Scientist: The target is a bacterial IS200/IS605 family transposase: MQRSKVECYIHFVWATRNREPFLTPKFERIAYRCMKQEIERLQCVPLAIGGMPDHVHCVVQLHSTVSIARMAQAMKGTSSKFLNNEAKMGQAFDWQDHYGAFSVSRSHLKRVLRYVNGQKQHHELGKLWSEWEETEIHWDLPATDTVP

The starting design, a 69-residue minibinder, is: GAEVIHVDESASPEDVRELFREAARRSPNIIALVSEEVSDKILDVLYSVAFKLFVNPEPMDPDAEVDLQ

This is the structural model for those sequences.
Amino acid sequence: MQRSKVECYIHFVWATRNREPFLTPKFERIAYRCMKQEIERLQCVPLAIGGMPDHVHCVVQLHSTVSIARMAQAMKGTSSKFLNNEAKMGQAFDWQDHYGAFSVSRSHLKRVLRYVNGQKQHHELGKLWSEWEETEIHWDLPATDTVP
Amino acid sequence: GAEVIHVDESASPEDVRELFREAARRSPNIIALVSEEVSDKILDVLYSVAFKLFVNPEPMDPDAEVDLQ
């Protein structure tokens, strides 16, 4: 019987370099896909990714073997590399050098997910949901019921 | 590396701001360990501080056109 249970939810936040609004819908989709893929590659669970053209928020359930720093570096590094090498932005892309990370208790999780998923509704009129936010199961709490 | 701070249920809004201010002096990367006992009010303050620190890091003049830090 699997006896390990890890409930480590982390809310990450960081901005683009100088808050440049690099993440138009096309490049945002690329960045969020890269981040989601890195989260999953490290056996973590992406719970929400949201933001505006100049910043991102991400809520991740960390696997017991993955540090906050490693998760942040993987998400930022892979997305930056792909945006610069594959997305044809017409200028160099960069994230800011720093990040914030906040532990999220299970009791706060629903509130935090709502905060992250609501980023665009506060700042863009007439835009549809990001396809990534719509495709995520926002109420899925796999950490308490799933251990790889 | 990252600077680790702890936010517990006794924290006031000003305690939260000061914890982040001091941590930011020591590291560009901040990890906040937030107690489950923290009220929704303090959680909202935490996220307001996070926004200012990592997205919009300058003091706000309500009439200022842009953030200038």

Colleague: Every structure and binding effect we discuss is computed, not measured.

Scientist: The starting design is our template. In a binder loop, Asn56 hydrogen-bonds to and rests against target Arg19. If Asn56 to Gly were made, would you predict a stronger or weaker binder?

Colleague: Neither; predicted binding is comparable. Glycine only grazes Arg19, while a few contacts rearrange elsewhere. The asparagine's hydrogen bond seems dispensable, or those adjustments offset its loss. The template changes only for an improvement, so Asn56 stays.

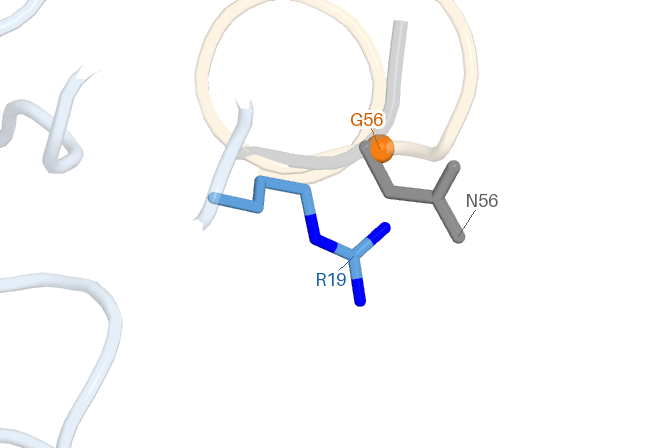
Binder Asn56 to Gly beside target Arg19, with the old side chain gray, the new residue orange and the target's residues blue. In every panel, a dashed line is a polar contact in that particular model; only those that persist from model to model count as bonds in the text.

Scientist: Ile31, on the binder's second strand, lies against target Ile68. Is the Ile31 to Asn variant predicted to bind more tightly than the template?

Colleague: No, far less tightly in the prediction. Asparagine still reaches Ile68, but binder Tyr47 loses its hydrogen bond to target His11. A polar amide is probably a poor partner for isoleucine, giving up water without gaining hydrogen bonds in return.

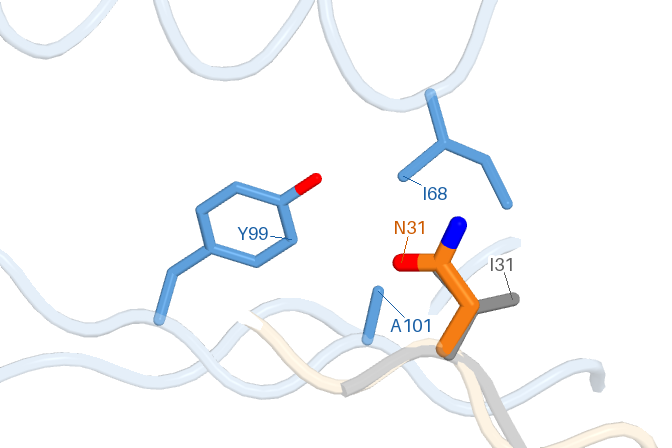
Binder Ile31 to Asn, with target Ile68, Tyr99 and Ala101.

Scientist: Ala50, in the binder's second helix, touches target Phe102. Estimate whether Ala50 to Gln improves, impairs or maintains binding.

Colleague: It is predicted to impair binding severely. The variant has no reliable placement on the target, so its contacts are unknown. A space suited to a methyl group may not hold a long polar side chain.

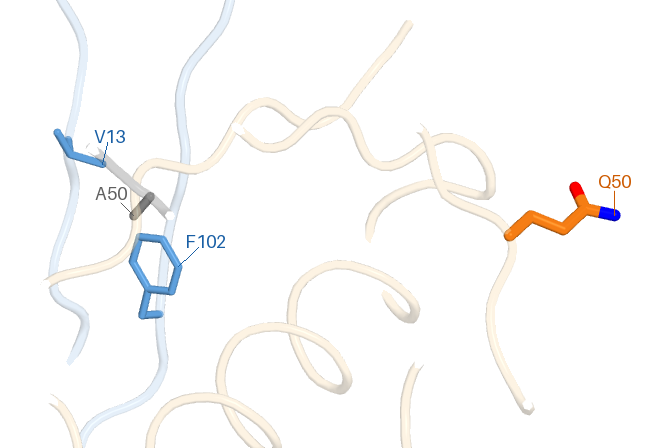
Binder Ala50 to Gln, laid onto the template's pose, with target Val13 and Phe102.

Scientist: On the binder's second strand, Ala32 forms backbone hydrogen bonds with target Ala101 and Ser103 and sits against Phe102. Should I expect Ala32 to Asn to boost binding?

Colleague: No, expect a steep decline. Again, no trustworthy bound arrangement emerges. I suspect the larger side chain crowds the spot where the binder and target strands pair.

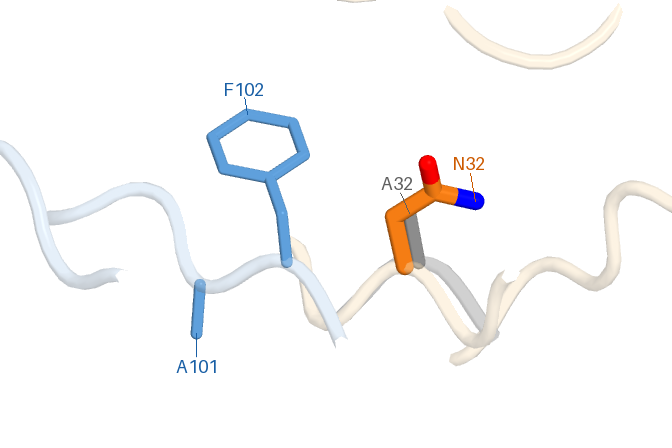
Binder Ala32 to Asn, with target Ala101 and Phe102.

Scientist: Lys41, in the binder's second helix, makes no lasting target contact. Would swapping the template for the Lys41 to Arg variant improve our design?

Colleague: No, it's predicted to be a lateral change. Arginine doesn't engage the target either, and it preserves the positive charge, so the interface probably sees little difference.

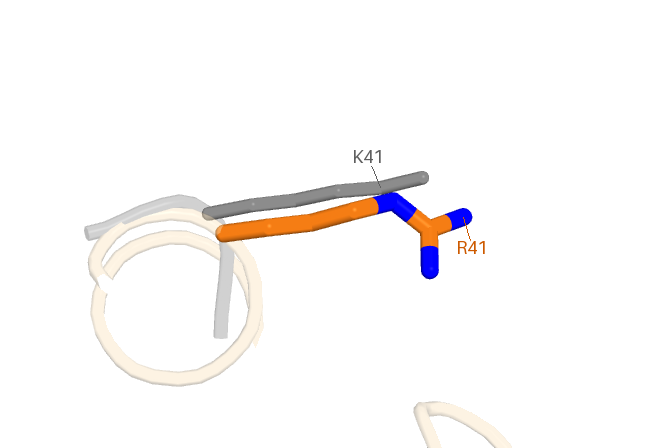
Binder Lys41 to Arg, with no target residue close enough to draw.

Scientist: Leu53, in the same binder helix, just brushes target His98. If I introduce Leu53 to Tyr, what happens to binding?

Colleague: Predicted binding stays put. The tyrosine finds no consistent partner on the target, which may be why. Binder Tyr47 picks up a contact with target Phe102, without evident benefit.

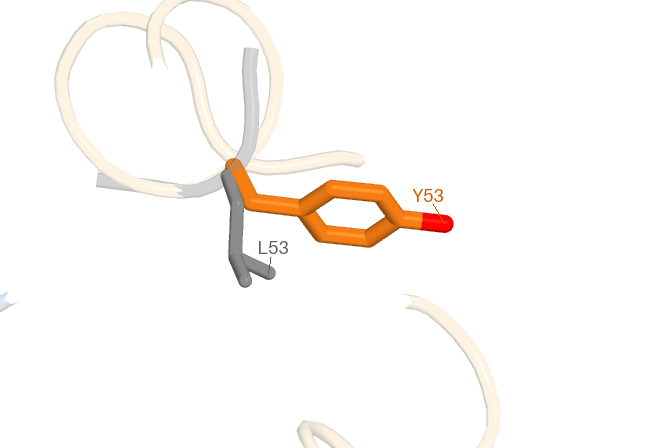
Binder Leu53 to Tyr, with the old binder laid onto the new pose and no target residue near enough to draw.

Scientist: Asp67 lies in a binder loop with no stable hold on the target. With Asp67 to Glu, would you call the result a stronger or weaker binder?

Colleague: Neither; computed binding is much as before. Glutamate carries the same charge slightly farther out and still forms no regular contact, so the added length apparently buys nothing.

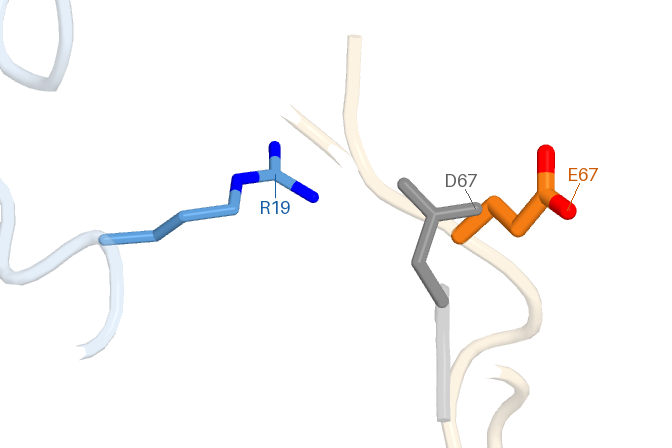
Binder Asp67 to Glu, with target Arg19.

Scientist: Tyr47, in the binder's second helix, nestles against target His11, Val112 and Tyr115, and hydrogen-bonds to that histidine. Does the Tyr47 to Phe variant bind more tightly than the template in the predictions?

Colleague: Yes, it is predicted to bind more tightly, and it becomes the template. The hydrogen bond goes, but the ring still meets Val112 and Tyr115. Binder Glu36 gains a backbone hydrogen bond to target His108, while binder Phe54 loses contact with target His98. The substitution removes only a hydroxyl, whose hydrogen bond perhaps fails to repay the cost of shedding water in a partly hydrophobic site.

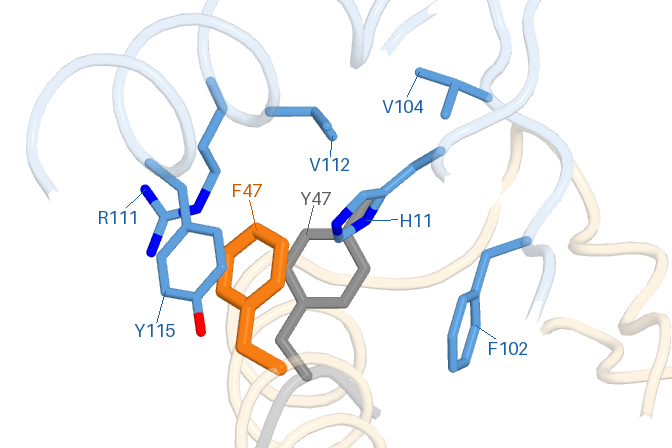
Binder Tyr47 to Phe, with target His11, Phe102, Val104, Arg111, Val112 and Tyr115.

Scientist: In this template, binder Leu53 has no persistent target contact. Estimate whether Leu53 to Phe improves, impairs or maintains binding.

Colleague: It likely improves binding, by the prediction, and Phe53 joins Phe47 in the template. The new ring has no persistent contact either, so contacts don't explain the gain. Nor is an aromatic ring clearly sufficient, since tyrosine here is neutral on the earlier template.

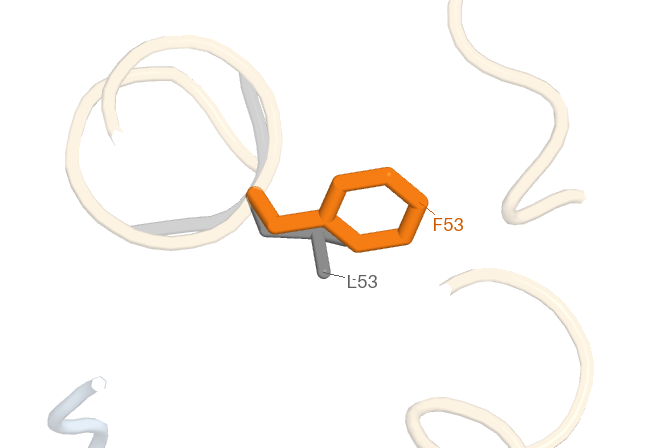
Binder Leu53 to Phe, with no target residue within drawing range.

Scientist: Leu46, in the binder's second helix, leans on target Phe102. Should I expect Leu46 to Ile to boost binding?

Colleague: No, expect a decline. Isoleucine still touches Phe102, but binder Glu36 loses its backbone hydrogen bond to target His108. The two side chains are equal in size, so shape is the likely issue: isoleucine branches next to the backbone, which alters packing and suits helices less well.

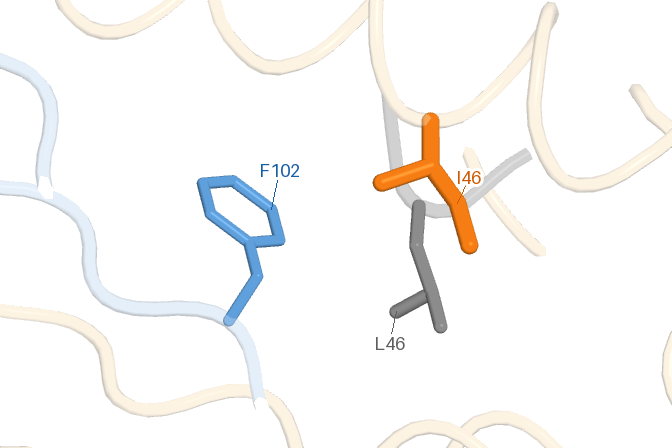
Binder Leu46 to Ile, with target Phe102.

Scientist: Take binder Glu36 itself, the loop residue whose backbone bonds to target His108. Would swapping the template for the Glu36 to Gln variant be an improvement?

Colleague: No, the prediction is a sideways move. Glutamine lacks that bond and only skims target Ser105, Ser107 and His108. Neither the charge nor the bond seems essential, so losing the bond probably doesn't explain the previous trial.

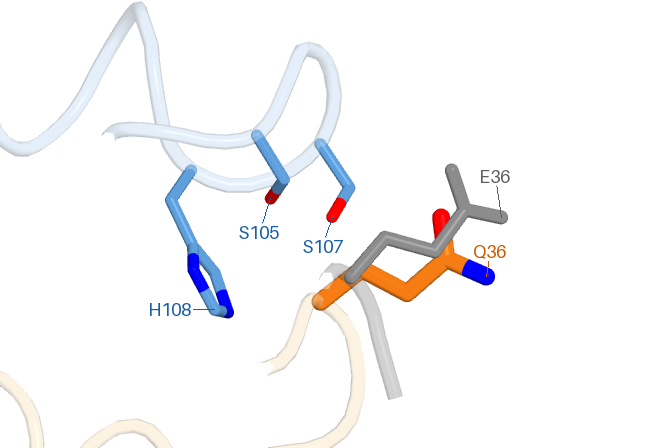
Binder Glu36 to Gln, with target Ser105, Ser107 and His108.

Scientist: Binder Ala32 still pairs with target Ala101 and Ser103 and touches Phe102. Suppose I introduce Ala32 to Val. What happens to binding?

Colleague: Predicted binding decreases. Valine keeps the backbone bonds and the Phe102 contact, and it normally favors strands. Its extra methyl groups may simply be too much for a tight space.

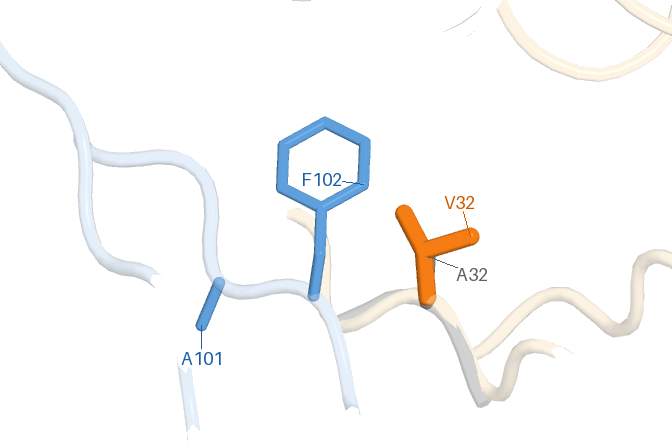
Binder Ala32 to Val, with target Ala101 and Phe102.

Scientist: If binder Ala32 to Leu were made instead, starting from those same contacts, would you predict a stronger or weaker binder?

Colleague: Much weaker, as modelled. The backbone pairing and contact with target Phe102 survive, so no missing partner accounts for it. Leucine is larger than valine and fares worse, which fits crowding.

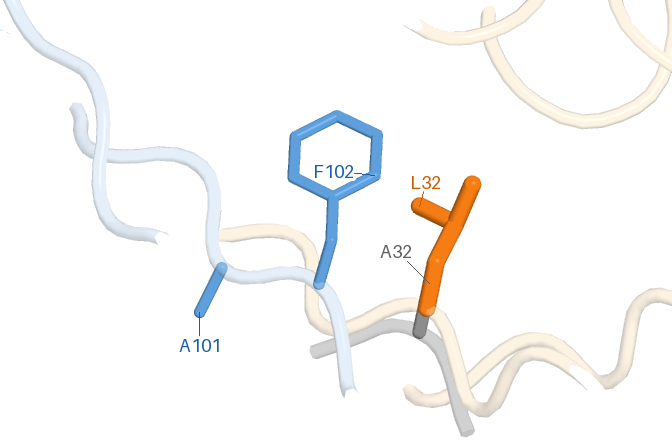
Binder Ala32 to Leu, with target Ala101 and Phe102.

Scientist: Phe54, in the binder's second helix, contacts target Val13, Tyr99, Gly100 and Phe102. Is the Phe54 to Leu variant expected to bind more tightly than the template?

Colleague: No, expect it to bind far less tightly. Of those partners, leucine retains only Val13. It is hydrophobic too, but seemingly cannot span the surface that a broad, flat ring covers.

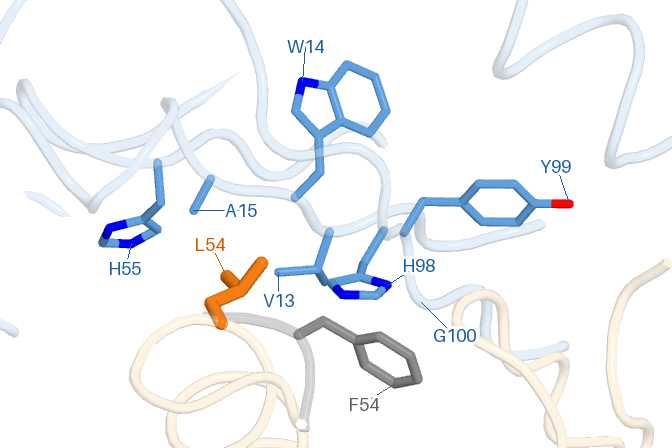
Binder Phe54 to Leu, with target Val13, Trp14, Ala15, His55, His98, Tyr99 and Gly100.

Scientist: Leu43, in the same binder helix, rests against target His108 and Arg111. Estimate whether Leu43 to Tyr improves, impairs or maintains binding.

Colleague: The prediction is that it impairs binding. Tyrosine hydrogen-bonds to the backbone of target Ser103, keeps His108 and trades Arg111 for Val112. The backbone bond from binder Glu36 to target His108 also goes. The bulkier ring may fit awkwardly enough to outweigh its new hydrogen bond.

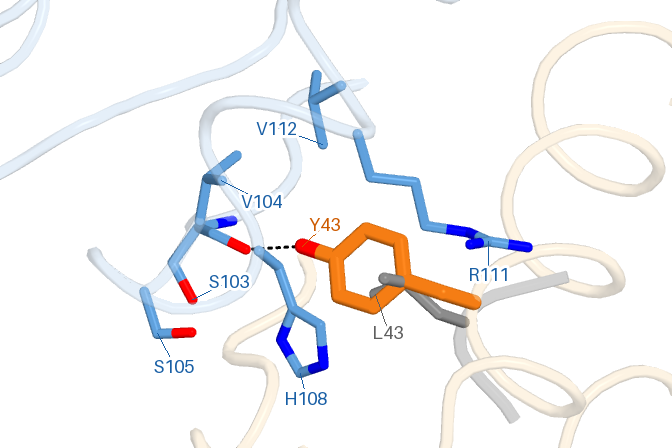
Binder Leu43 to Tyr, with target Ser103, Val104, Ser105, His108, Arg111 and Val112.

Scientist: Return to binder Ala32, beside target Phe102 and bonded to Ala101 and Ser103. Should I expect Ala32 to Ile to boost binding?

Colleague: No, expect a large decline. Those contacts remain, and binder Val34 even gains one with target Phe102. Asparagine, valine, leucine and isoleucine all trail alanine, which points to a size limit regardless of polarity.

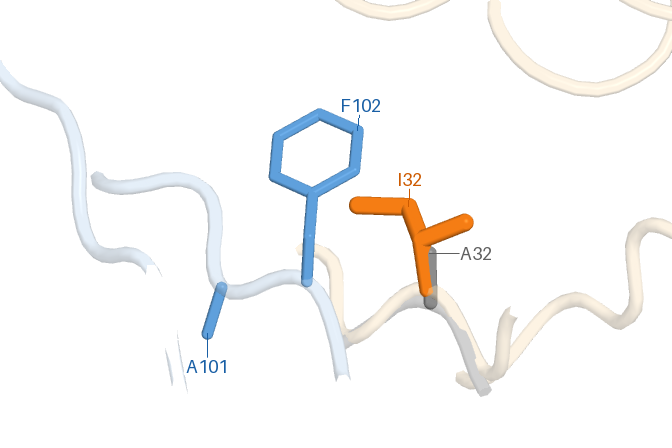
Binder Ala32 to Ile, with target Ala101 and Phe102.

Scientist: Binder Phe54 spans target Val13, Tyr99, Gly100 and Phe102. Would swapping the template for the Phe54 to Met variant improve our design?

Colleague: No, a major setback is predicted. Methionine touches target Val13, His98 and Gly100 but misses Tyr99 and Phe102. Leucine loses those same aromatic partners, suggesting that neither a flexible nor a branched chain can stand in for the ring.

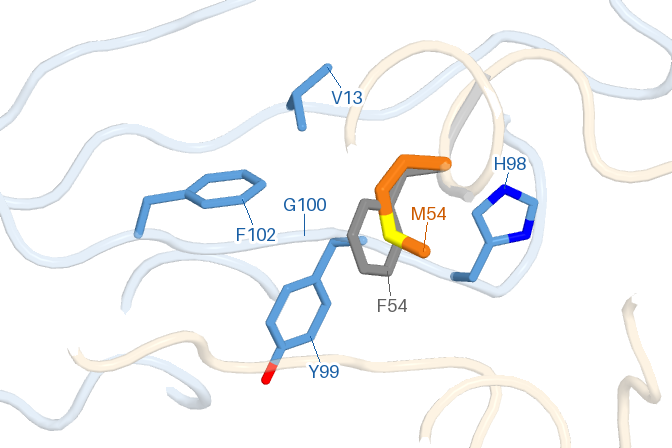
Binder Phe54 to Met, with target Val13, His98, Tyr99, Gly100 and Phe102.

Scientist: Val55, at the end of the binder's second helix, touches target Arg19 and His55. If I introduce Val55 to Met, what happens to binding?

Colleague: Computed binding decreases sharply. Methionine keeps target His55, leaves Arg19 and reaches Val13, Ala15 and His57, while the binder shifts on the target. The longer side chain probably makes room for itself by displacing the binder from a better fit.

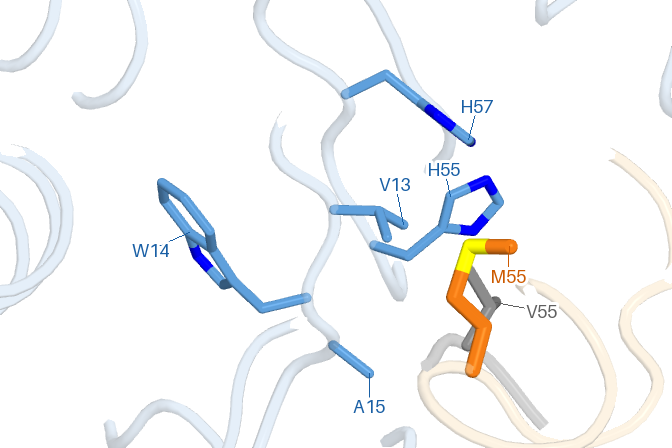
Binder Val55 to Met, with the old binder laid onto the new pose, beside target Val13, Trp14, Ala15, His55 and His57.

Scientist: Which design comes out best overall?

Colleague: The template carrying Tyr47 to Phe and Leu53 to Phe. It is predicted to be far better than the starting design, with a confidently modelled interface. Its sequence is: GAEVIHVDESASPEDVRELFREAARRSPNIIALVSEEVSDKILDVLFSVAFKFFVNPEPMDPDAEVDLQ

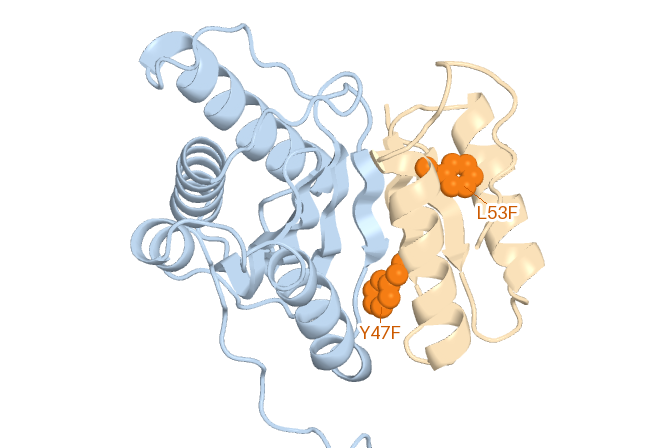
The final complex, with the target pale blue, the binder pale orange and the side chains that differ from the start as orange spheres.

Scientist: So what does this target want from a binder?

Colleague: The predictions favor a paired strand with a closely fitted helix beside it. On the strand, binder Ile30 and Ala32 bond to the backbone of target Tyr99, Ala101 and Ser103. Binder position 32 does best small, and position 31 hydrophobic, facing target Ile68.

On the binder's helix, they favor leucine at 43 and 46, a small alanine at 50 and a compact valine at 55. Phenylalanine is preferred at 47, against target Val112 and Tyr115, and at 54, across target Val13, Tyr99 and Phe102. Binder Phe53 helps for reasons the contacts don't reveal. Binder Asp40 and Asp44 form salt bridges with target Arg111, and binder Phe20 meets target Phe102, though no trial tests their worth. The substitutions at binder positions 36, 41, 56 and 67 matter little.

The predictions argue against enlarging the binder's alanines beside target Phe102, removing the ring of binder Phe54, or adding bulk at binder positions 43 and 55, even when it brings new contacts.